Scientist: The target is a tail fiber assembly protein from Lonsdalea. Its site spans helices, strands and loops, and the binder is a 94-residue minibinder.

Target sequence: MYKFSNGMFYPYILEQAYSAAGTWPDDGVDVDESTLRLFSVAQAGKTLGTDEHGYPCWVEMTVYSDAEYRPEETTTNNNHGDI

Starting binder: DPNSPAMRAIRSAFVRPLVPLLKIVVKKQEEAIKNGKMGEGNPKLARLILKILKLVYEEYLKIKEMFKDYPGEELEELIKLGERLKKIIEKMEN

Folding the sequences together gives this model.
């Protein structure tokens, strides 16, 4: 049994250790081992997120910005001087 | 790809909680060993501490095995801390 909080999995078997360290989360939802293992395997184009009920879920990644940093007209300033 | 943004998010979700915990636990017990204060004066507390350290070590082994094919800086740091914890446990049992 794990607690899922702030995008992270915390094992209940270590709750005492985490509490002593001051890092046991105050909120979150409980997930079982099968759910935890489901989210230990990557899915293409998705990342780990939290649904509206606080459970782990797969979220579409907005990774399209990598292709956008070639603004449209970088070469226009260099080449239009020839015409 | 072991360093994809998706794999880094998944790996971090399991490793990130455990690294700070191991840092605190390992540093505290190594200082106690260096000062000769490990388990002195309270055998019930020493047994409780050893039990907790073994539970942390077992979780570390689980996470290490889970991501053994996905190397990264956080996992490497976790492994260093896990090996230090193993040595502490061995000393406490001797």
């Amino acid at each position: 049994m794990y607690k899922f909080s702030n995008g992270m999995f915390y094992p209940y078997i270590l709750e005492q250790a985490y509490s002593a360290a001051g890092t046991w989360p105050d909120d979150g939802v409980d997930v079982d081992e099968s759910t935890l293992r489901l989210f230990s395997v990557a899915q293409a184009g998705k990342t780990l997120g939290t649904d509206e009920h606080g459970y782990p879920c797969w979220v579409e990644m907005t990774v399209y910005s990598d292709a956008e940093y070639r603004p449209e007209e970088t070469t226009t300033n260099n080449n239009h001087g020839d015409i | 790809d072991p360093n994809s943004p998706a794999m880094r998010a998944i790996r971090s979700a399991f490793v990130r909680p455990l690294v700070p915990l191991l840092k605190i636990v390992v540093k505290k017990q190594e200082e106690a060993i260096k000062n000769g204060k490990m388990g002195e004066g309270n055998p019930k507390l020493a047994r409780l501490i050893l039990k907790i350290l073994k539970l942390v070590y077992e979780e570390y082994l689980k996470i290490k095995e889970m991501f053994k094919d996905y190397p990264g800086e956080e996992l490497e740091e976790l492994i260093k801390l896990g090996e230090r914890l193993k040595k502490i446990i061995e000393k406490m049992e001797n």

How do they fit together?

Colleague: Every structure and outcome here is computed, with effects on binding judged from predicted complexes rather than measured. The binder's first helix runs along target Met61, Ala42, Phe9 and Tyr18. Its second meets target Ile13, Leu14, Tyr2 and Glu33. Each round mutates the best design so far, the template.

Scientist: What does R16E do in the first round?

Colleague: It scores about level with the start, which remains the template. Binder Arg16 and its glutamate replacement both rest against target Met8, suggesting that charge matters little to this contact.

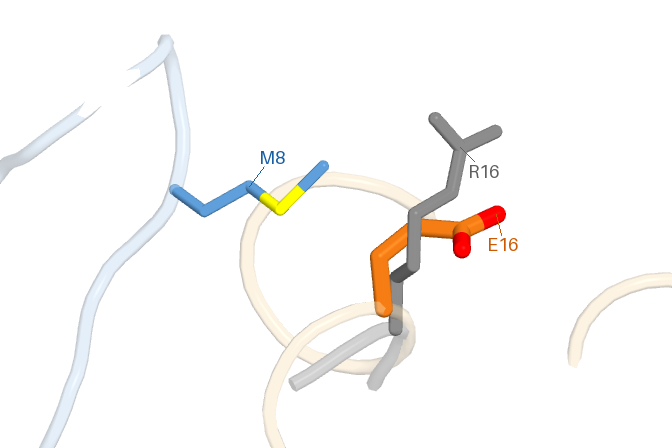
R16E beside target Met8, with the old side chain in gray, the new one in orange and the target in blue. Here and below, any dashes link polar atoms that lie close in one sampled model; some don't hold up in repeat predictions, and the text doesn't count them.

Scientist: And A6S/I10Y?

Colleague: That scores far above the start and becomes the template. In the first helix, binder Ala6 only grazes the target, whereas Ser6 hydrogen-bonds to the backbones of target Gln43 and Lys46 and lies against Trp58. Binder Ile10 touches target Ser40, Ala42 and Trp58; the tyrosine keeps Ser40, reaches Phe9 and Phe39, and hydrogen-bonds to the Leu36 backbone. Either mutation could help, and this round cannot divide the credit.

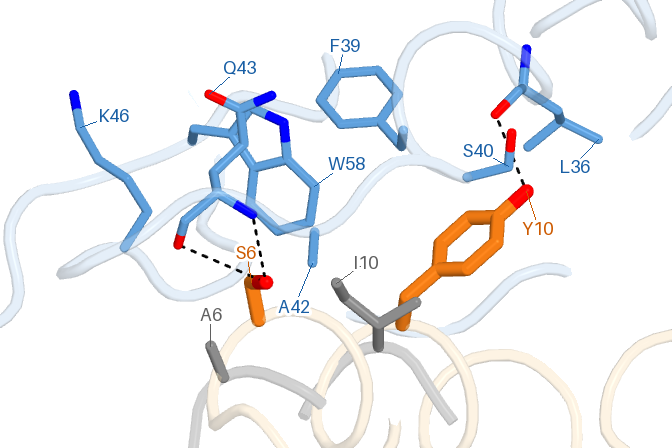
A6S/I10Y among target Leu36, Phe39, Ser40, Gln43, Lys46 and Trp58.

Scientist: What comes of D1S/S12R?

Colleague: It is expected to be a stronger binder, so both mutations carry forward. Binder position 1 just brushes target Ala42 either way, and position 12 has no lasting contact. The pair makes the binder's net charge more positive, but the contacts don't explain the gain.

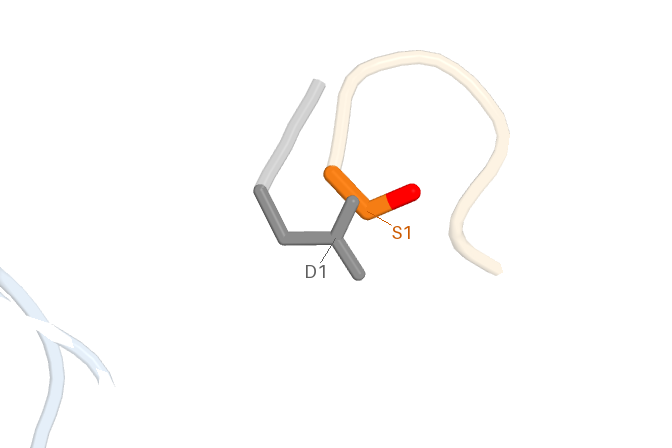
D1S, with no target residue near enough to be drawn.

Scientist: How about A9V/Y10I?

Colleague: It scores below the template. Binder position 9 stays at the fringe of target Thr47 and Leu48. Isoleucine at position 10 meets target Ser40 and Trp58 but gives up Phe9, Phe39 and the Leu36 hydrogen bond. The binder shifts, and its Ser6 loses target Gln43. Those losses may be the cause, though neither mutation is isolated.

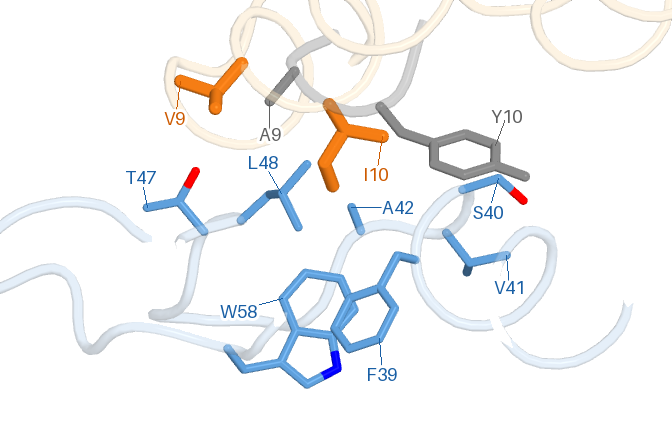
A9V/Y10I with target Phe39, Ser40, Thr47, Leu48 and Trp58.

Scientist: What happens with E59H, in the second helix?

Colleague: The score is essentially unchanged, and the template stays. Binder Glu59 hydrogen-bonds to target Tyr2 and lies against Pro11 and Leu14. Histidine loses the bond but touches the same residues, so its ring may compensate through packing.

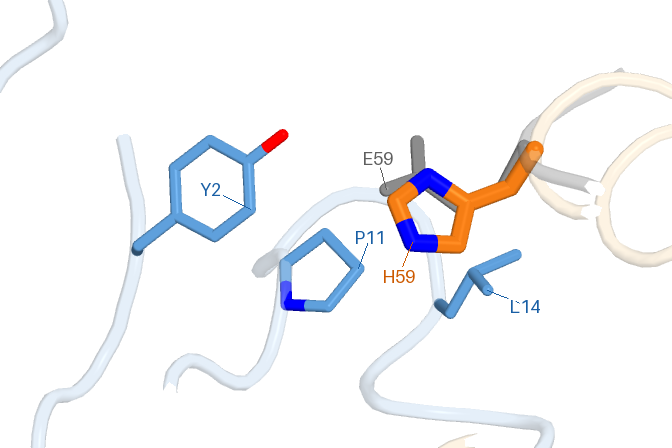
E59H with target Tyr2, Pro11 and Leu14.

Scientist: And in combination, as A32I/E59H?

Colleague: It roughly ties with the template and is not kept. Binder position 32 has no persistent target contact as alanine or isoleucine, while His59 again trades the hydrogen bond to target Tyr2 for packing.

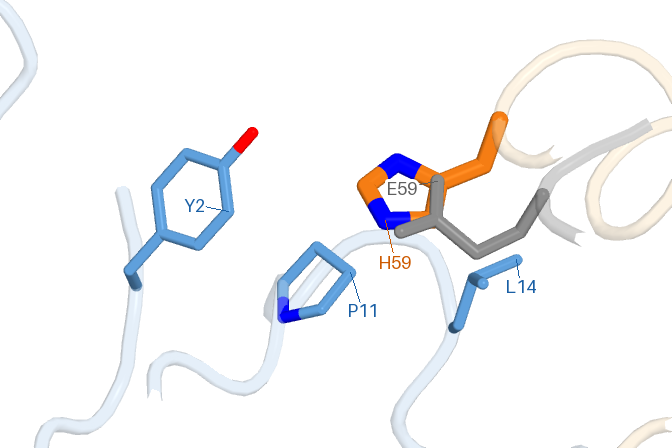
The E59H mutation of A32I/E59H, near target Tyr2, Pro11 and Leu14.

Scientist: What about E59H/D69G?

Colleague: That also scores on a par with the template, which stands. Binder His59 sits against target Tyr2, Pro11 and Leu14. Binder Asp69 is in a loop without a steady target partner, and glycine finds none either.

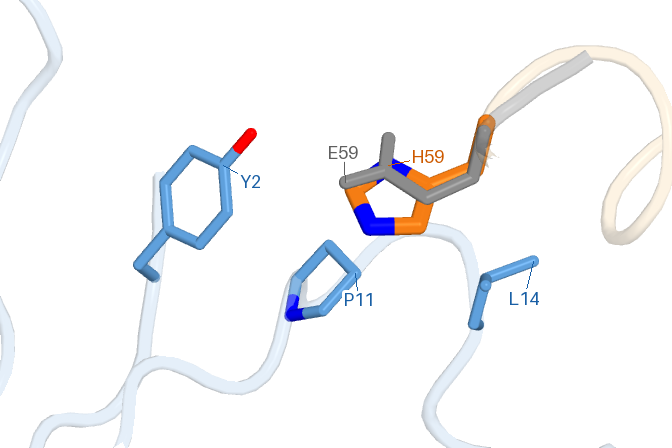
The E59H mutation of E59H/D69G, beside target Tyr2, Pro11 and Leu14.

Scientist: And P43G/E59H?

Colleague: No real change is predicted, so neither mutation is adopted. Binder position 43 stays off the interface, and His59 behaves as before. A new contact between binder Pro5 and target Tyr69 brings no evident benefit.

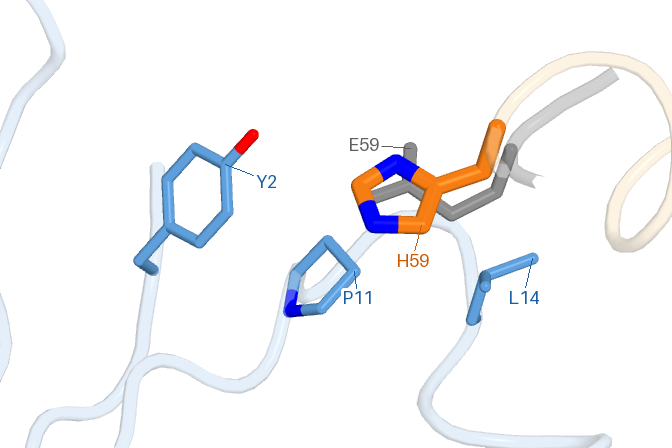
The E59H mutation of P43G/E59H, with target Tyr2, Pro11 and Leu14.

Scientist: How does L18G fare?

Colleague: It is expected to be a far weaker binder. Binder Leu18 only skims target Leu14 and Tyr18, and glycine still skims Tyr18, so direct contacts hardly explain the drop. Glycine removes hydrophobic bulk and loosens helices, which may leave the first helix less well supported.

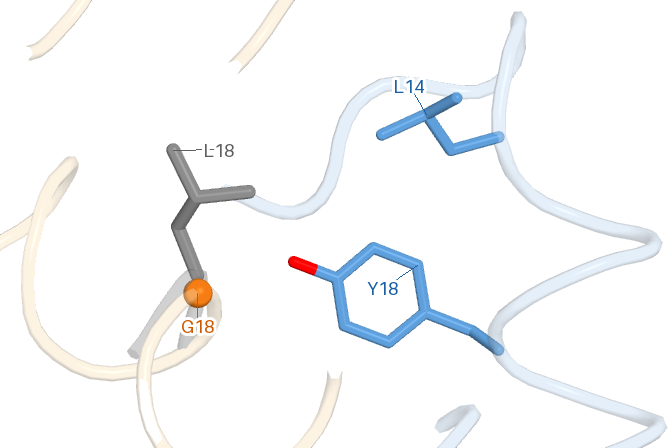
L18G near target Leu14 and Tyr18.

Scientist: What does the round with F14W/K62W give?

Colleague: A design that scores below the template. Binder Phe14 touches target Tyr2, Phe9 and Leu36; tryptophan adds Phe39 and Ser40, with a hydrogen bond to the Phe39 backbone. Binder Lys62 hydrogen-bonds to target Tyr2 and forms a salt bridge with Glu33, and tryptophan exchanges these for packing against Tyr2, Leu36 and Ser40. The binder shifts, and its Ser6 loses target Gln43. The added bulk perhaps fails to repay the lost polar contacts.

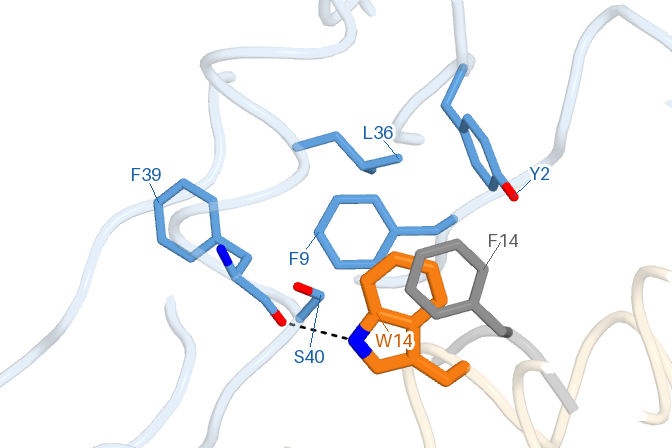
F14W among target Tyr2, Phe9, Leu36, Phe39 and Ser40.

Scientist: And E59I?

Colleague: It scores far below the template. The binder adopts a different pose, with Ile59 against target Ile13 and Leu14 and no longer on Tyr2 or Pro11. Glutamate and histidine both reach that pair, so this spot may need a polar side chain with more reach than branched, nonpolar isoleucine.

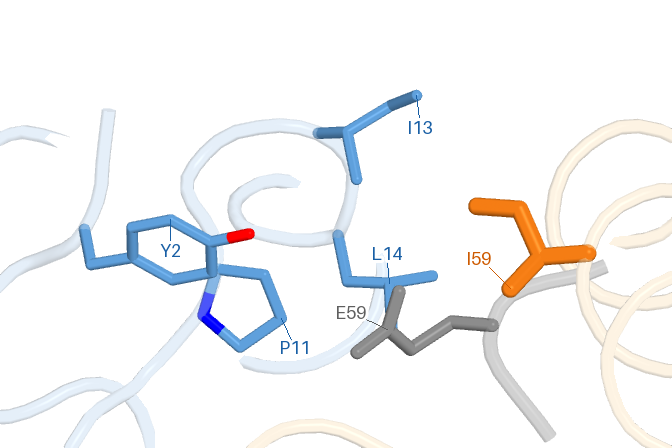
E59I with target Tyr2, Pro11, Ile13 and Leu14.

Scientist: What is predicted for Y10D/E59G?

Colleague: A much weaker binder. The model cannot place it reliably, so new contacts cannot be read. Aspartate puts a charge where binder Tyr10 meets target Phe9 and Phe39, and glycine removes a side chain bonded to target Tyr2. Either could be responsible.

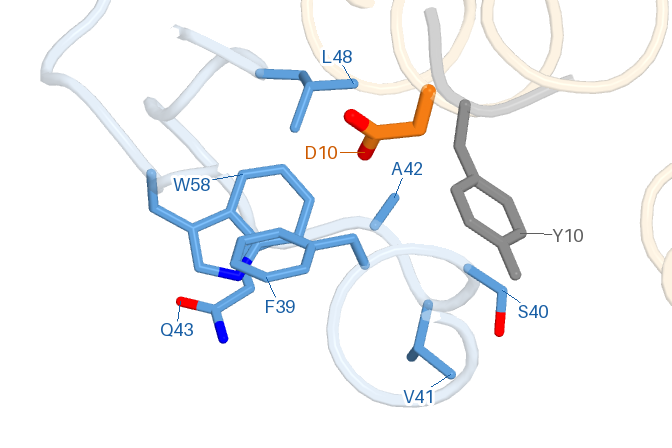
Y10D with target Phe39, Ser40, Ala42, Leu48 and Trp58.

Scientist: How does M7Y/K62I compare?

Colleague: This pair scores below the template. Binder Met7 nestles against target Ser40, Val41, Ala42 and Trp58, whereas the stiffer tyrosine merely brushes Ser40. Binder Ile62 loses the lysine's links to target Tyr2 and Glu33, and binder Val56 comes off target Leu14. Both mutated positions lose contacts, so neither takes the blame alone.

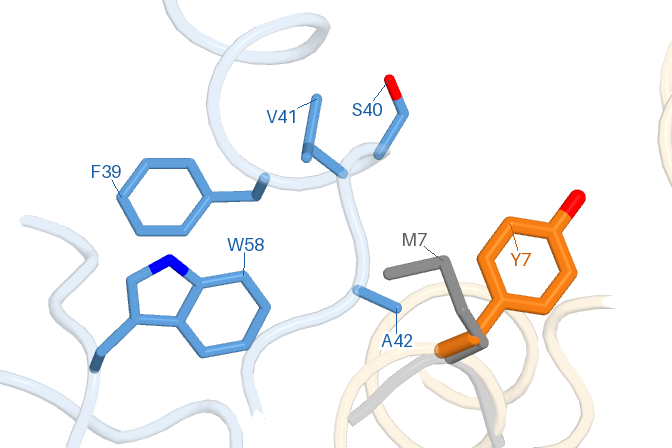
M7Y beside target Phe39, Ser40, Val41, Ala42 and Trp58.

Scientist: And L18P/L48G?

Colleague: It falls far below the template in score. Binder position 18 still grazes target Tyr18, and position 48 loses only a faint touch on target Gln16. Elsewhere, the hydrogen bonds from binder Tyr10 to target Leu36, and from binder Glu59 and Lys62 to target Tyr2, disappear. Proline and glycine both tend to disrupt helices, so the damage may pass through the fold.

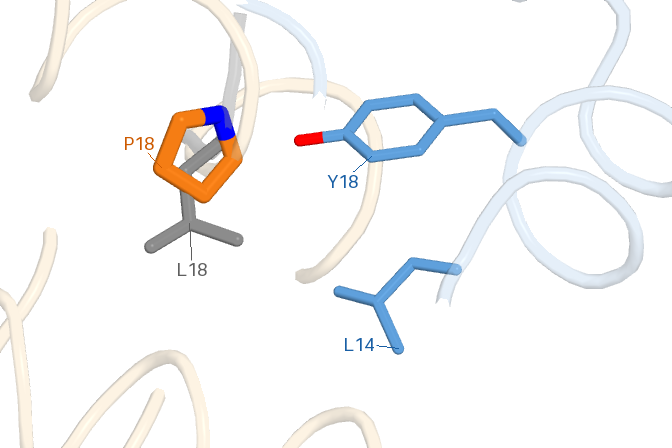
L18P near target Leu14 and Tyr18.

Scientist: What does S6A do by itself?

Colleague: The reversion is expected to be a weaker binder. Binder Ala6 touches target Ala42 and Trp58 but lacks the serine's hydrogen bonds to Gln43 and Lys46, and binder Met7 loses target Val41. This isolates a benefit from serine, probably because its small hydroxyl can pair with exposed target backbone.

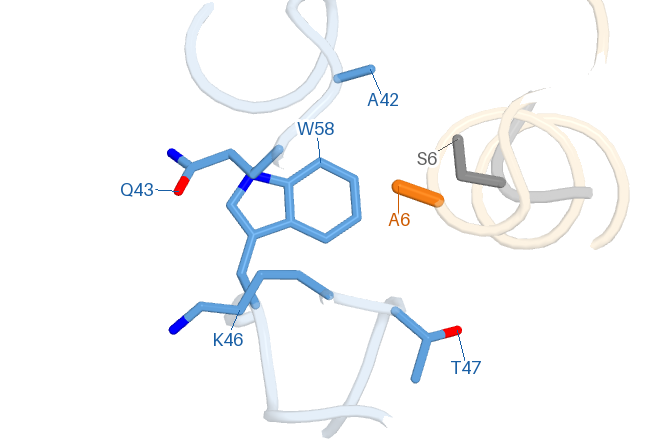
S6A among target Ala42, Gln43, Lys46, Thr47 and Trp58.

Scientist: What about S1Q/L21M?

Colleague: It scores much like the template, which is retained. Binder position 1 remains marginal. Binder Met21 keeps the leucine's contacts with target Ala17 and Tyr18 and adds Ala21, while hydrogen bonds from binder Tyr10, Pro17 and Glu59 drop out. These changes may offset each other or simply matter little.

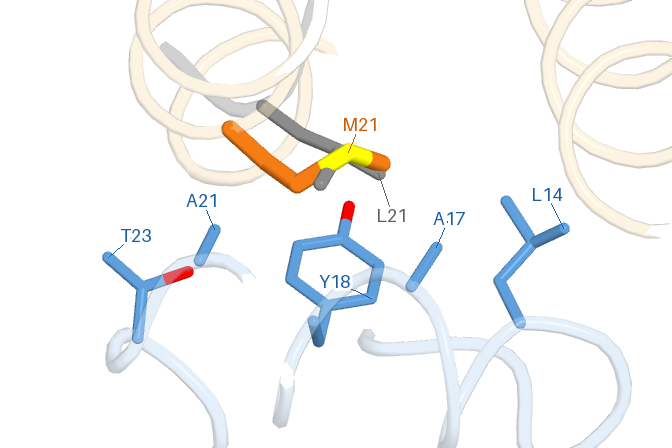
L21M with target Leu14, Ala17, Tyr18, Ala21 and Thr23.

Scientist: And S6F/V56A?

Colleague: Binding is expected to be far weaker. Binder Phe6 gives up the serine's hydrogen bonds and lies against target Met61 and Tyr69. The pose shifts, taking binder Met7 off target Ser40 and Val41, although binder Ala56 still reaches target Leu14 as valine does. The ring may be too large for the serine's niche, but V56A could contribute.

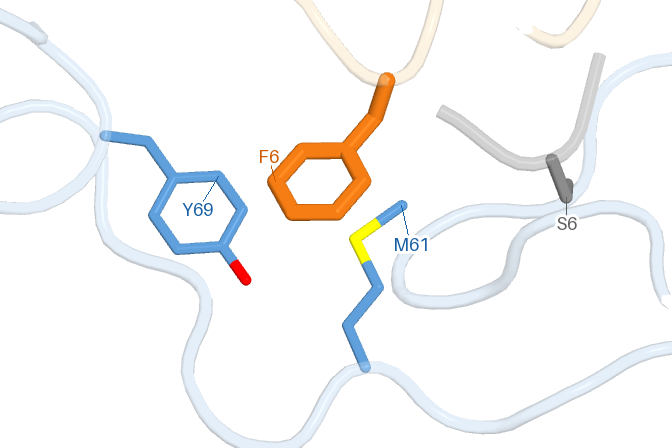
S6F near target Met61 and Tyr69, with the old binder laid onto the new pose.

Scientist: How does Y10V fare?

Colleague: It scores above the template and replaces it. Binder Val10 keeps target Phe39 and gains Trp58, while giving up Phe9, Ser40 and the Leu36 hydrogen bond, which is evidently dispensable. Elsewhere, binder Glu59 adds packing against target Tyr2, and binder Arg16, Ile24 and Ile52 lose contacts. Valine and tyrosine both meet target Phe39 whereas isoleucine does not, so fit there may matter more than size.

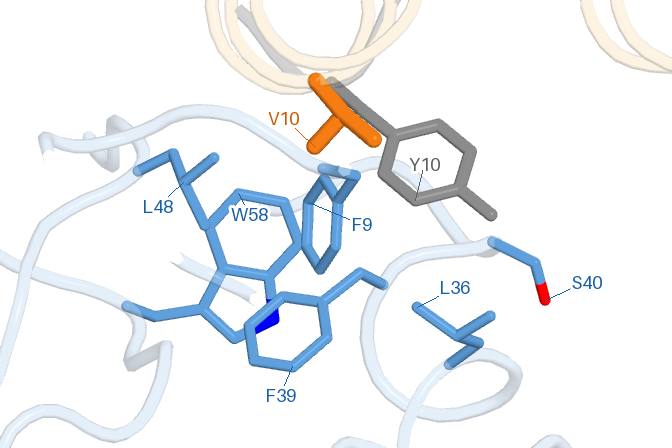
Y10V among target Phe9, Leu36, Phe39, Ser40, Leu48 and Trp58.

Scientist: Which design is best overall?

Colleague: The one carrying D1S/A6S/I10V/S12R. It scores far above the start, and its interface is predicted with confidence.

Final binder: SPNSPSMRAVRRAFVRPLVPLLKIVVKKQEEAIKNGKMGEGNPKLARLILKILKLVYEEYLKIKEMFKDYPGEELEELIKLGERLKKIIEKMEN

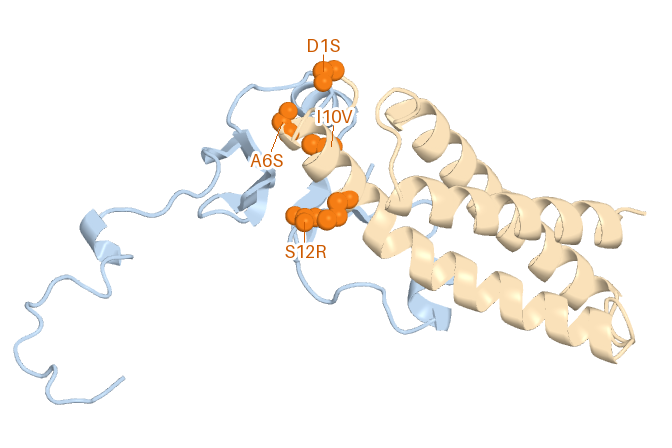
The whole final complex, with the target pale blue, the binder pale orange and the side chains that differ from the start as orange spheres.

Scientist: So what does this target want from a binder?

Colleague: In the binder's first helix, the predictions favor a small hydrogen-bonding serine at position 6 for the target's Gln43 backbone, and a compact hydrophobic valine at 10 for target Phe39 and Trp58. With less direct support, they favor keeping the binder's flexible Met7 along the target loop at Ser40, and its aromatic Phe14 against target Tyr2, Phe9 and Leu36. Binder Ala13, Pro17 and Leu21 complete that face over target Phe9 and Tyr18.

In the second helix, they favor glutamate or histidine at 59 beside target Tyr2, and probably lysine at 62 for target Glu33, with nonpolar binder Leu55 and Val56 covering target Ile13 and Leu14.

They disfavor isoleucine at binder position 59 and glycine at 18, even though that side chain scarcely meets the target. Paired mutations also argue for caution with bulky rings at 6, 7 and 62, tryptophan at 14, aspartate at 10, and proline or glycine in place of helical leucines.